# Nanobody swaps against the Omp19-domain protein of unclassified Bosea

The difficulty of this site is its mixture. Arginines and acidic residues alternate along the strands and loops of the target, with small greasy patches of leucine, valine and tyrosine between them. A binder has to answer each charge with its opposite, and still bury enough nonpolar surface to hold on. The target is the alkaline proteinase inhibitor/outer membrane lipoprotein Omp19 domain-containing protein from unclassified Bosea, and the binder is a nanobody. Nothing here has been measured at the bench: structures and outcomes alike are computed.

Target sequence: MKRSAISLVVLGAACLFQTPSQAQDGSIVGVWRQVRSNAGECRTCQIEIAKGDASLDVRANNGWSGSVRAEPADDLTTAAGGGRWRPGGTSPHSGKFFRLRLVSQDSRLYLLMSGTGFQVEAVFERAPPKSI

Starting nanobody: QVQLQESGGGLVQAGGSLRLSCAVSGSIYSFYYVDWYRQAPGKQRELVASLYGGDSPEYADSVKGRFTITRDNAKNTVYLQMNSLKPEDTAVYYCHALPKRNGRILDGPGYWGQGTQVTVSS

In the starting model, binder Glu58 in CDR2 pairs with target Arg99. In CDR3, binder Lys100, Arg104 and Asp107 form salt bridges with target Asp74, Asp106 and Arg36. Binder Tyr32 and Ile105 cover the greasy patch around target Val103. Each trial below changes the running best, meaning the best design so far, and is compared with it.

Trial 1. The swaps are Y33I+E58W+R104S. Tyr33, in CDR1, lies against target Leu112. Glu58 packs on target Arg99 and forms a salt bridge with it, while Arg104 packs on target Gln105 and pairs with target Asp106. In silico, Y33I+E58W+R104S should lower affinity for the target, so the starting design remains the running best. The model gives no reliable placement for the new side chains. A likely factor is that two charged partners are removed at once, though the trial cannot apportion the loss.

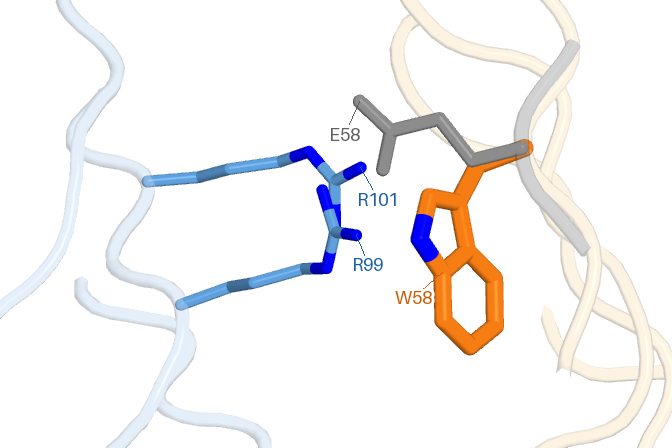
Close-up of E58W near target Arg99 and Arg101, with the old side chain in gray, the new one in orange and the target's residues in blue. Throughout, dashed lines are the polar contacts of just the one model drawn; only those that persist from model to model count as bonds in the text.

Trial 2. The swaps are Y52V+I105L+D107G. Tyr52, in CDR2, hydrogen-bonds to target Glu71 and packs on target Glu71 and Arg101. Ile105 packs on target Val103 and Tyr110, and its backbone hydrogen-bonds to target Gln105. Asp107 pairs with target Arg36. Assuming the binder acquires Y52V+I105L+D107G, the complex with the target is predicted to be less stable, and the running best stands. The new contacts cannot be read with any confidence. Valine and glycine have no polar side-chain group to replace what Tyr52 and Asp107 offer, which may be part of the cost.

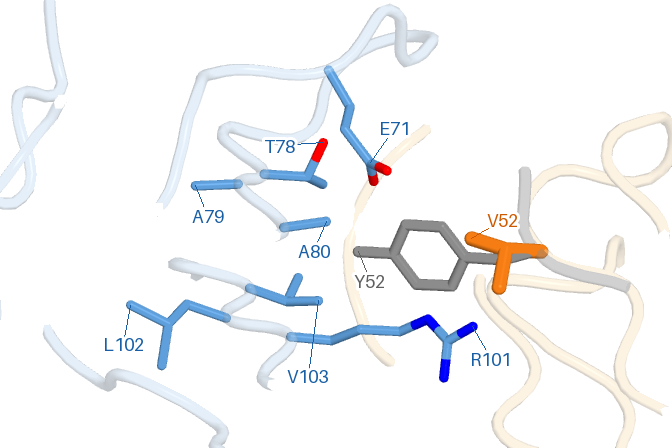
Close-up of Y52V beside target Glu71, Thr78, Arg101 and Val103.

Trial 3. The swaps are K100R+R104L+D107T, all in CDR3. The three old residues each hold a salt bridge: Lys100 with target Asp74, Arg104 with target Asp106, and Asp107 with target Arg36. Versus the running best, K100R+R104L+D107T is predicted to bind worse, and it is set aside. No dependable pose emerges. K100R keeps its positive charge, but the other two swaps give theirs up, and that is the plainest candidate for the loss.

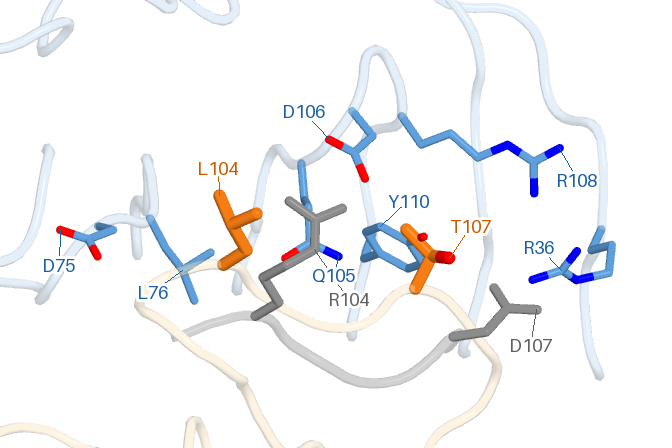
Close-up of R104L and D107T among target Arg36, Gln105, Asp106 and Arg108.

Trial 4. The swaps are S56N+E58D+D107E. Ser56, in CDR2, has no steady contact with the target. Glu58 packs on and pairs with target Arg99, and Asp107 pairs with target Arg36. In silico, S56N+E58D+D107E should raise affinity for the target, and the variant becomes the running best. Asp58 keeps both contacts with target Arg99, Glu107 now pairs with target Arg108, and Tyr33 gains packing on target Arg101. Asn56 still touches nothing steadily. Both acidic positions stay acidic, which suits their arginine neighbors, but the gain cannot be assigned to any one swap.

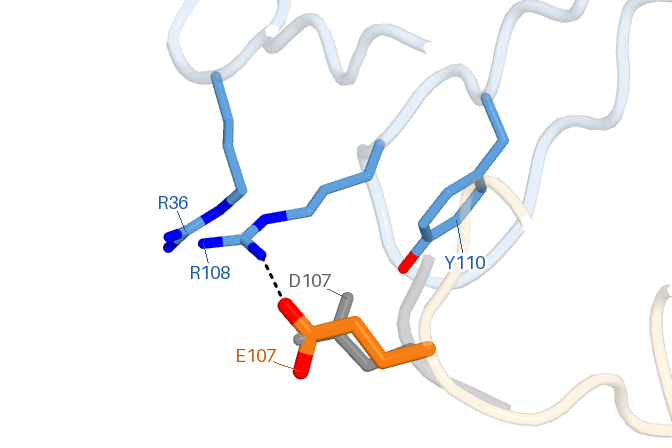
Close-up of D107E with target Arg36, Arg108 and Tyr110.

Trial 5. The swaps are G103N+R104E+I105T, three neighbors in CDR3. Gly103 only grazes target Asp74, Asp75 and Leu76. Arg104 packs on target Gln105 and pairs with target Asp106. Ile105 packs on target Leu76, Val103 and Tyr110, with its backbone hydrogen-bonded to target Gln105. Assuming the binder acquires G103N+R104E+I105T, the complex is expected to be far less stable, so the running best is unchanged. The variant's pose is too uncertain to interpret. One probable contributor is R104E, which would set a negative charge near target Asp106.

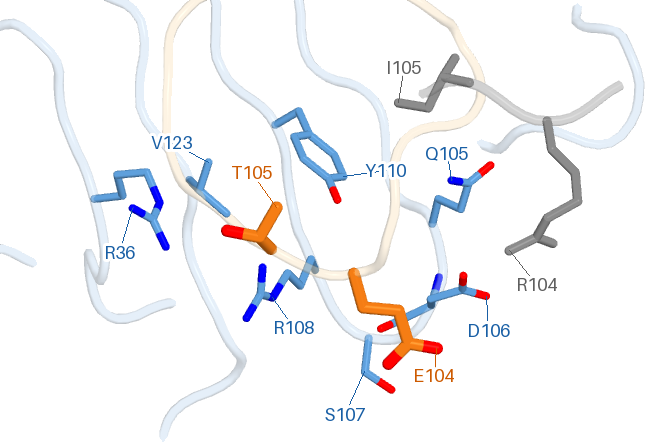
Close-up of R104E and I105T near target Gln105, Asp106 and Tyr110.

Trial 6. The single swap is Y32W. Tyr32, in CDR1, hydrogen-bonds to target Thr78 and packs on target Thr78 and Val103. Versus the running best, Y32W is predicted to bind far worse, and it is not carried forward. The model does not settle on a credible pose. With only one change made, the loss belongs to this position. Tryptophan is also aromatic but is bulkier and lacks tyrosine's hydroxyl, so size, the lost hydroxyl or both may be to blame.

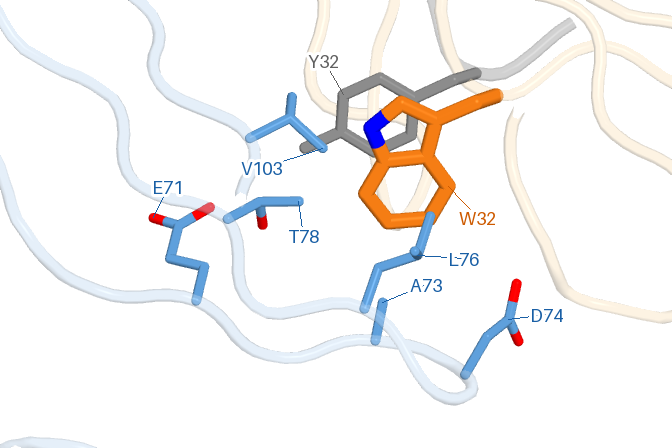
Close-up of Y32W near target Leu76, Thr78 and Val103.

Trial 7. The swaps are P99I+G110F, both in CDR3. Pro99 has no steady target contact, and Gly110 comes only marginally near target Glu121. In silico, P99I+G110F should raise affinity for the target, and this variant is the new running best. Phe110 now packs on target Glu121, Ile99 still makes no steady contact, and the backbone of Gly103 gains a hydrogen bond to target Gln105. Against that, Asp35 loses a salt bridge with target Arg101, Lys100 loses one with target Asp74, and Arg104 no longer packs on target Gln105. Extra buried surface from Phe110 may help, but the contacts alone do not explain the gain.

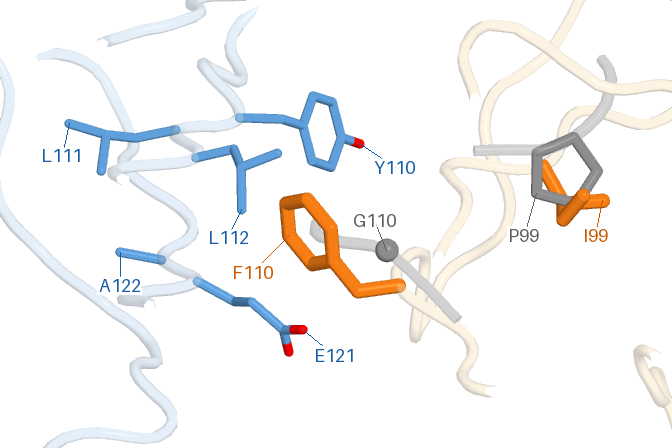
Close-up of P99I and G110F with target Tyr110, Leu112 and Glu121.

Trial 8. The single swap is D35N. Asp35, in CDR1, makes only slight contact with target Leu112 in the running best. Assuming the binder acquires D35N, the complex is predicted to be about as stable as before, and the running best is kept. Asn35 makes the same slight contact. Tyr37 loses a hydrogen bond to target Ser114, and Pro109 no longer packs on target Tyr110. Because Asp35 has no salt bridge in this pose, giving up its charge probably costs little.

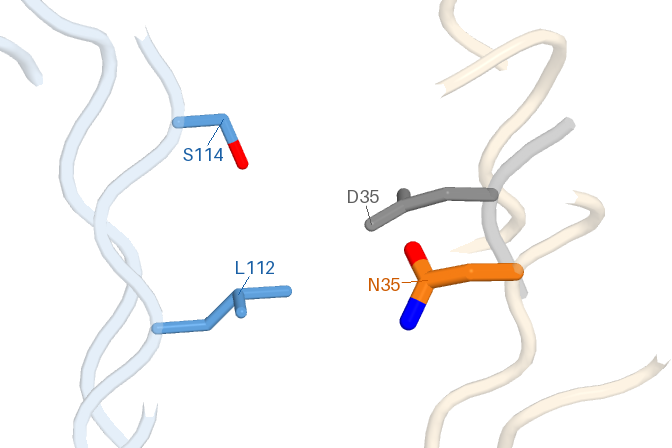
Close-up of D35N beside target Leu112 and Ser114.

Trial 9. The swaps are Y32R+G54E+F110L. Tyr32 packs on target Leu76 and Val103 and hydrogen-bonds to target Thr78. Gly54, in CDR2, sits at the edge of target Pro72, and Phe110 packs on target Glu121. Versus the running best, Y32R+G54E+F110L is predicted to bind far worse, and it is dropped. The placement of the variant cannot be trusted. Arginine brings charge to a largely nonpolar patch and loses the tyrosine ring, a plausible part of the penalty, though all three swaps are entangled.

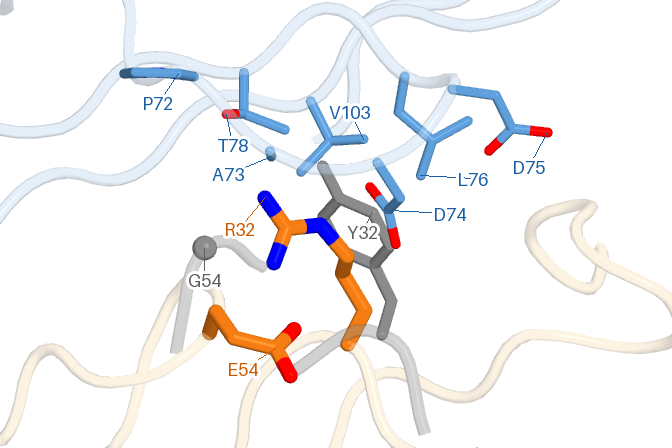
Close-up of Y32R and G54E near target Pro72, Asp74, Leu76 and Val103.

Trial 10. The swaps are D35L+F110K. Asp35 still has only its slight contact with target Leu112, and Phe110 packs on target Glu121. In silico, D35L+F110K should lower affinity for the target, so the running best holds. The whole pose shifts. Leu35 packs on target Leu112, but Lys110 finds no steady partner. Tyr37 and Tyr52 gain hydrogen bonds to target Glu121 and Thr78, while Tyr32 loses its bond to target Thr78. Binder Lys64 also ends up close to target Arg99, and this meeting of like charges may be one cost of the shift.

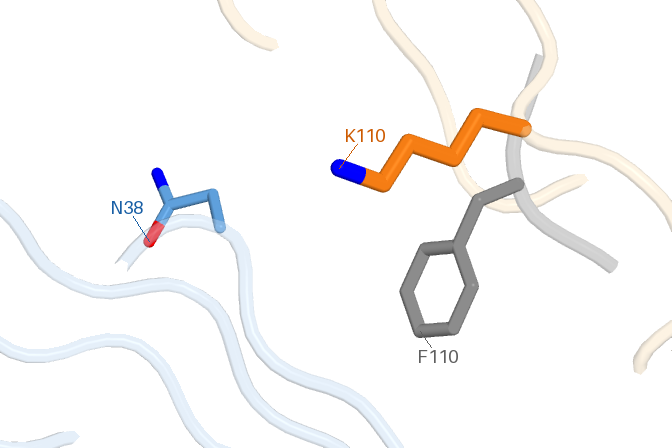
Close-up of F110K near target Asn38, with the old binder laid onto the new pose.

Trial 11. The single swap is D58G. Asp58, in CDR2, holds a salt bridge with target Arg99. Assuming the binder acquires D58G, the complex is expected to be far less stable, and the running best is retained. Gly58 has no steady target contact, and new packing of Trp112 on target Gln119 does not make up for it. The likeliest reason is simple: target Arg99 loses its acidic partner.

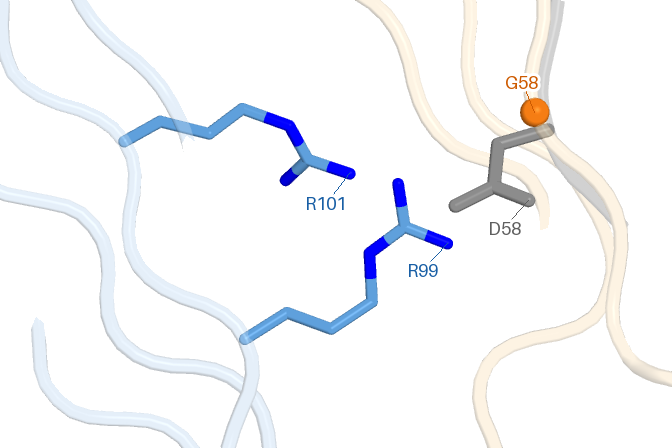
Close-up of D58G with target Arg99 and Arg101.

Trial 12. The swaps are D35S+Y52Q+R104L. Asp35 lightly touches target Leu112, Tyr52 packs on target Arg101, and Arg104 pairs with target Asp106. Versus the running best, D35S+Y52Q+R104L is predicted to bind worse, and it goes no further. Ser35 has no steady contact. Gln52 hydrogen-bonds to target Glu71 and Arg101, while Leu104 merely skims target Gln105. The lost salt bridge with target Asp106 probably outweighs the new hydrogen bonds, although the trial does not isolate it.

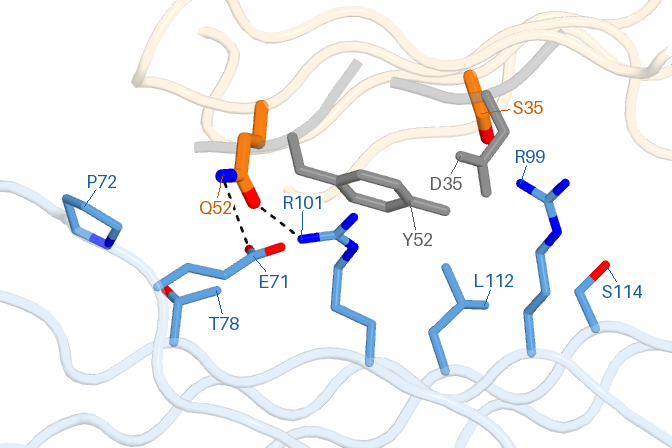
Close-up of D35S and Y52Q among target Glu71, Arg101, Leu112 and Ser114.

Trial 13. The single swap is K100L. Lys100, in CDR3, forms a salt bridge with target Asp75. In silico, K100L should raise affinity for the target, and the variant takes over as the running best. Leu100 packs on target Leu76 instead. Elsewhere, Asp35 pairs with target Arg101, Arg45 hydrogen-bonds to target Gln119, and Arg104 packs on target Gln105. Nonpolar contact with target Leu76 seems to be worth more here than the surrendered charge pair.

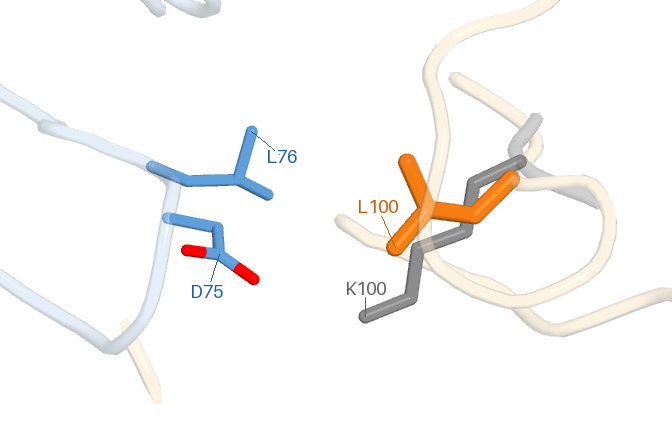
Close-up of K100L with target Asp75 and Leu76.

Trial 14. The swaps are H96N+I105Y+F110T, all in CDR3. His96 packs on target Leu112 and Glu121 and hydrogen-bonds to the latter. Ile105 packs on target Leu76, Gln105 and Tyr110, and its backbone hydrogen-bonds to target Gln105. Phe110 packs on target Glu121. Assuming the binder acquires H96N+I105Y+F110T, the complex is predicted to be far less stable, so the running best stays in place. No pose is firm enough to describe. Tyrosine is larger and more polar than isoleucine and may fit poorly in its place, but the three effects cannot be separated.

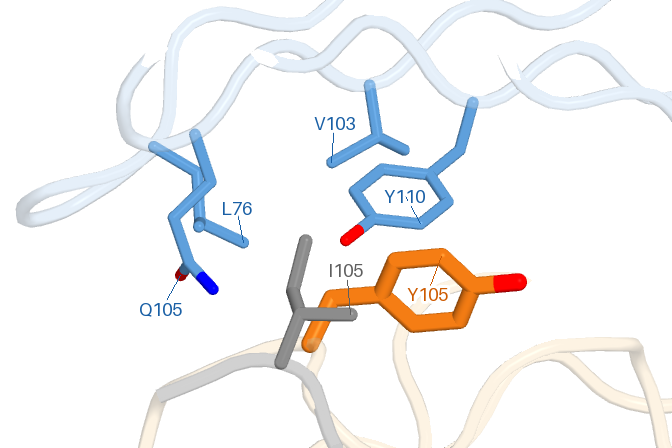
Close-up of I105Y near target Leu76, Val103, Gln105 and Tyr110.

Trial 15. The swaps are S50R+L100I+F110M. Ser50, in CDR2, lies just within reach of target Arg99 and Arg101. Leu100 packs on target Leu76, and Phe110 on target Glu121. Versus the running best, S50R+L100I+F110M is predicted to bind far worse, and it is discarded. Arg50 packs on target Arg101 with like charges close together, Ile100 loses steady contact, and Met110 packs on target Leu112 and Glu121. Asn56 also loses a hydrogen bond to target Glu71. Charge repulsion at Arg50 is a likely contributor, alongside the lost contact at position 100.

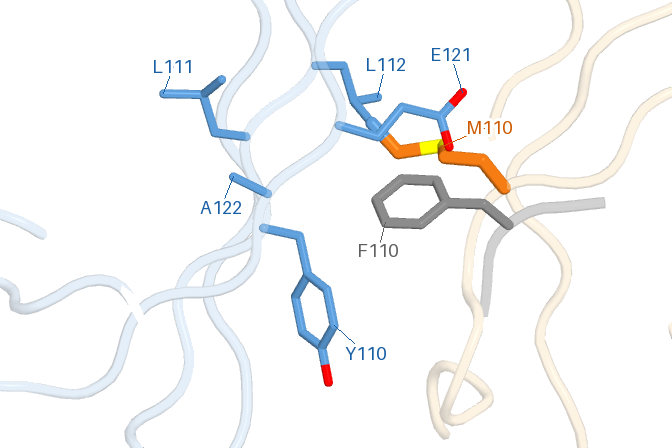
Close-up of F110M with target Tyr110, Leu112 and Glu121.

Trial 16. The single swap is Y33L. Tyr33, in CDR1, packs on target Leu112. In silico, Y33L should raise affinity for the target, and the variant becomes the running best. Leu33 packs on target Val103. Tyr52 gains packing on target Glu71 and Trp112 on target Gln119, while Arg104 gives up its packing on target Gln105. A compact nonpolar side chain probably suits target Val103.

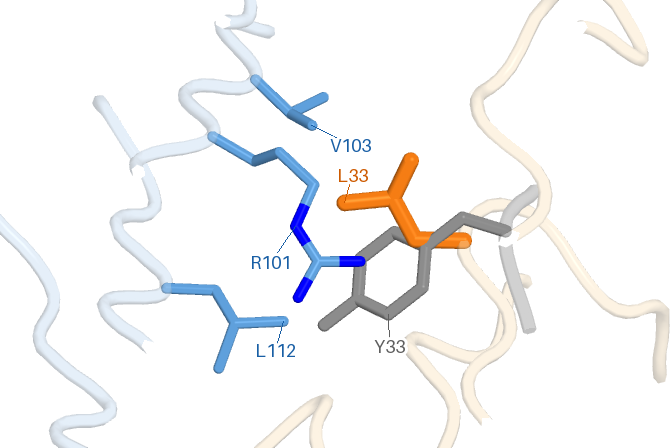
Close-up of Y33L with target Arg101, Val103 and Leu112.

Trial 17. The swaps are G54N+N102G+G108N. Gly54 and Asn102 have no steady target contact, and Gly108 comes only marginally near target Arg36. Assuming the binder acquires G54N+N102G+G108N, the complex is expected to be more stable, and the variant replaces the running best. Asn108 hydrogen-bonds to target Arg36, as does the backbone of Glu107. Asn54 lightly touches target Glu71, Pro72 and Asp74, and Gly102 remains without contact. The added polar contacts with target Arg36 may help, but the swaps are not tested apart.

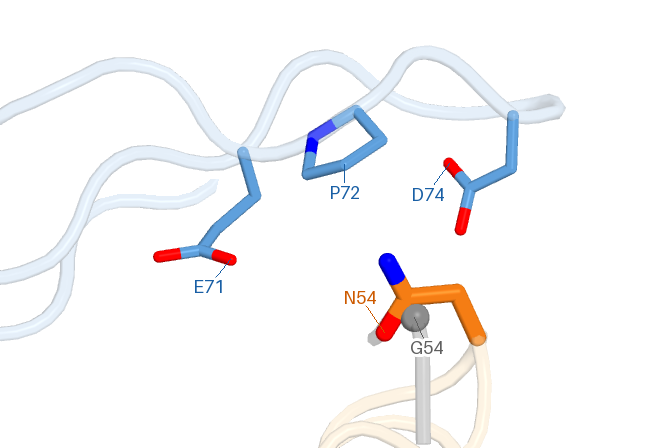
Close-up of G54N with target Glu71, Pro72 and Asp74.

The overall best is the design from trial 17, predicted to bind far better than the starting nanobody. It carries Y33L, G54N, S56N, E58D, P99I, K100L, N102G, D107E, G108N and G110F.

Final nanobody: QVQLQESGGGLVQAGGSLRLSCAVSGSIYSFYLVDWYRQAPGKQRELVASLYGNDNPDYADSVKGRFTITRDNAKNTVYLQMNSLKPEDTAVYYCHALILRGGRILENPFYWGQGTQVTVSS

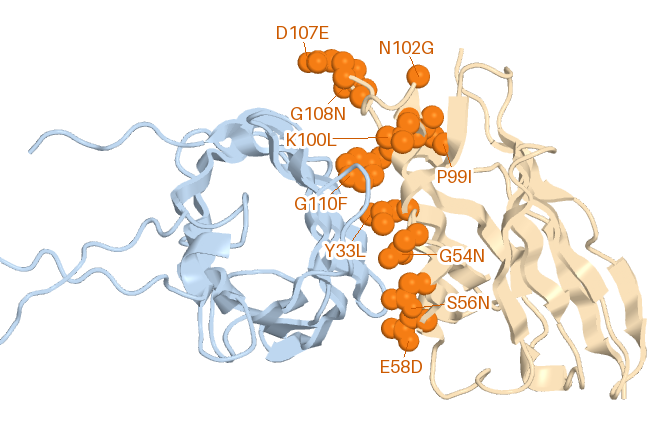
The whole final complex, with the target in pale blue, the binder in pale orange and the side chains that differ from the start as orange spheres.

What this target wants from a binder, as far as the predictions go, is acids for its arginines and nonpolar side chains for the patch between them. The clearest charge lesson is binder position 58, where an acid faces target Arg99 and glycine alone is predicted to be very costly. Position 107 also favors an acid, near target Arg36 and Arg108, and Arg104 looks worth keeping opposite target Asp106. Support for these two is weaker, because every swap there came with others.

For the greasy patch, the predictions favor tyrosine at position 32 and leucine at positions 33 and 100. Each of these has a single-swap trial behind it. Isoleucine at 105 is also favored, since leucine, threonine and tyrosine there all appear in losing combinations. Phenylalanine at 110 entered with P99I, and its replacements were likewise tested only in company, so its own worth is likely but unproven. The same caution applies to Tyr52, His96 and the asparagines at 54 and 108.

The main thing to avoid is a positive charge facing the target's arginines, as with arginine at position 50, and by the same logic a negative one near target Asp106. Position 35 is less settled: asparagine was neutral when Asp35 had no salt bridge, but in the final model Asp35 pairs with target Arg101, and that state has not been tested. Finally, a salt bridge is not always the best use of a position. At 100, the predictions favor leucine against target Leu76 over lysine paired with an acid.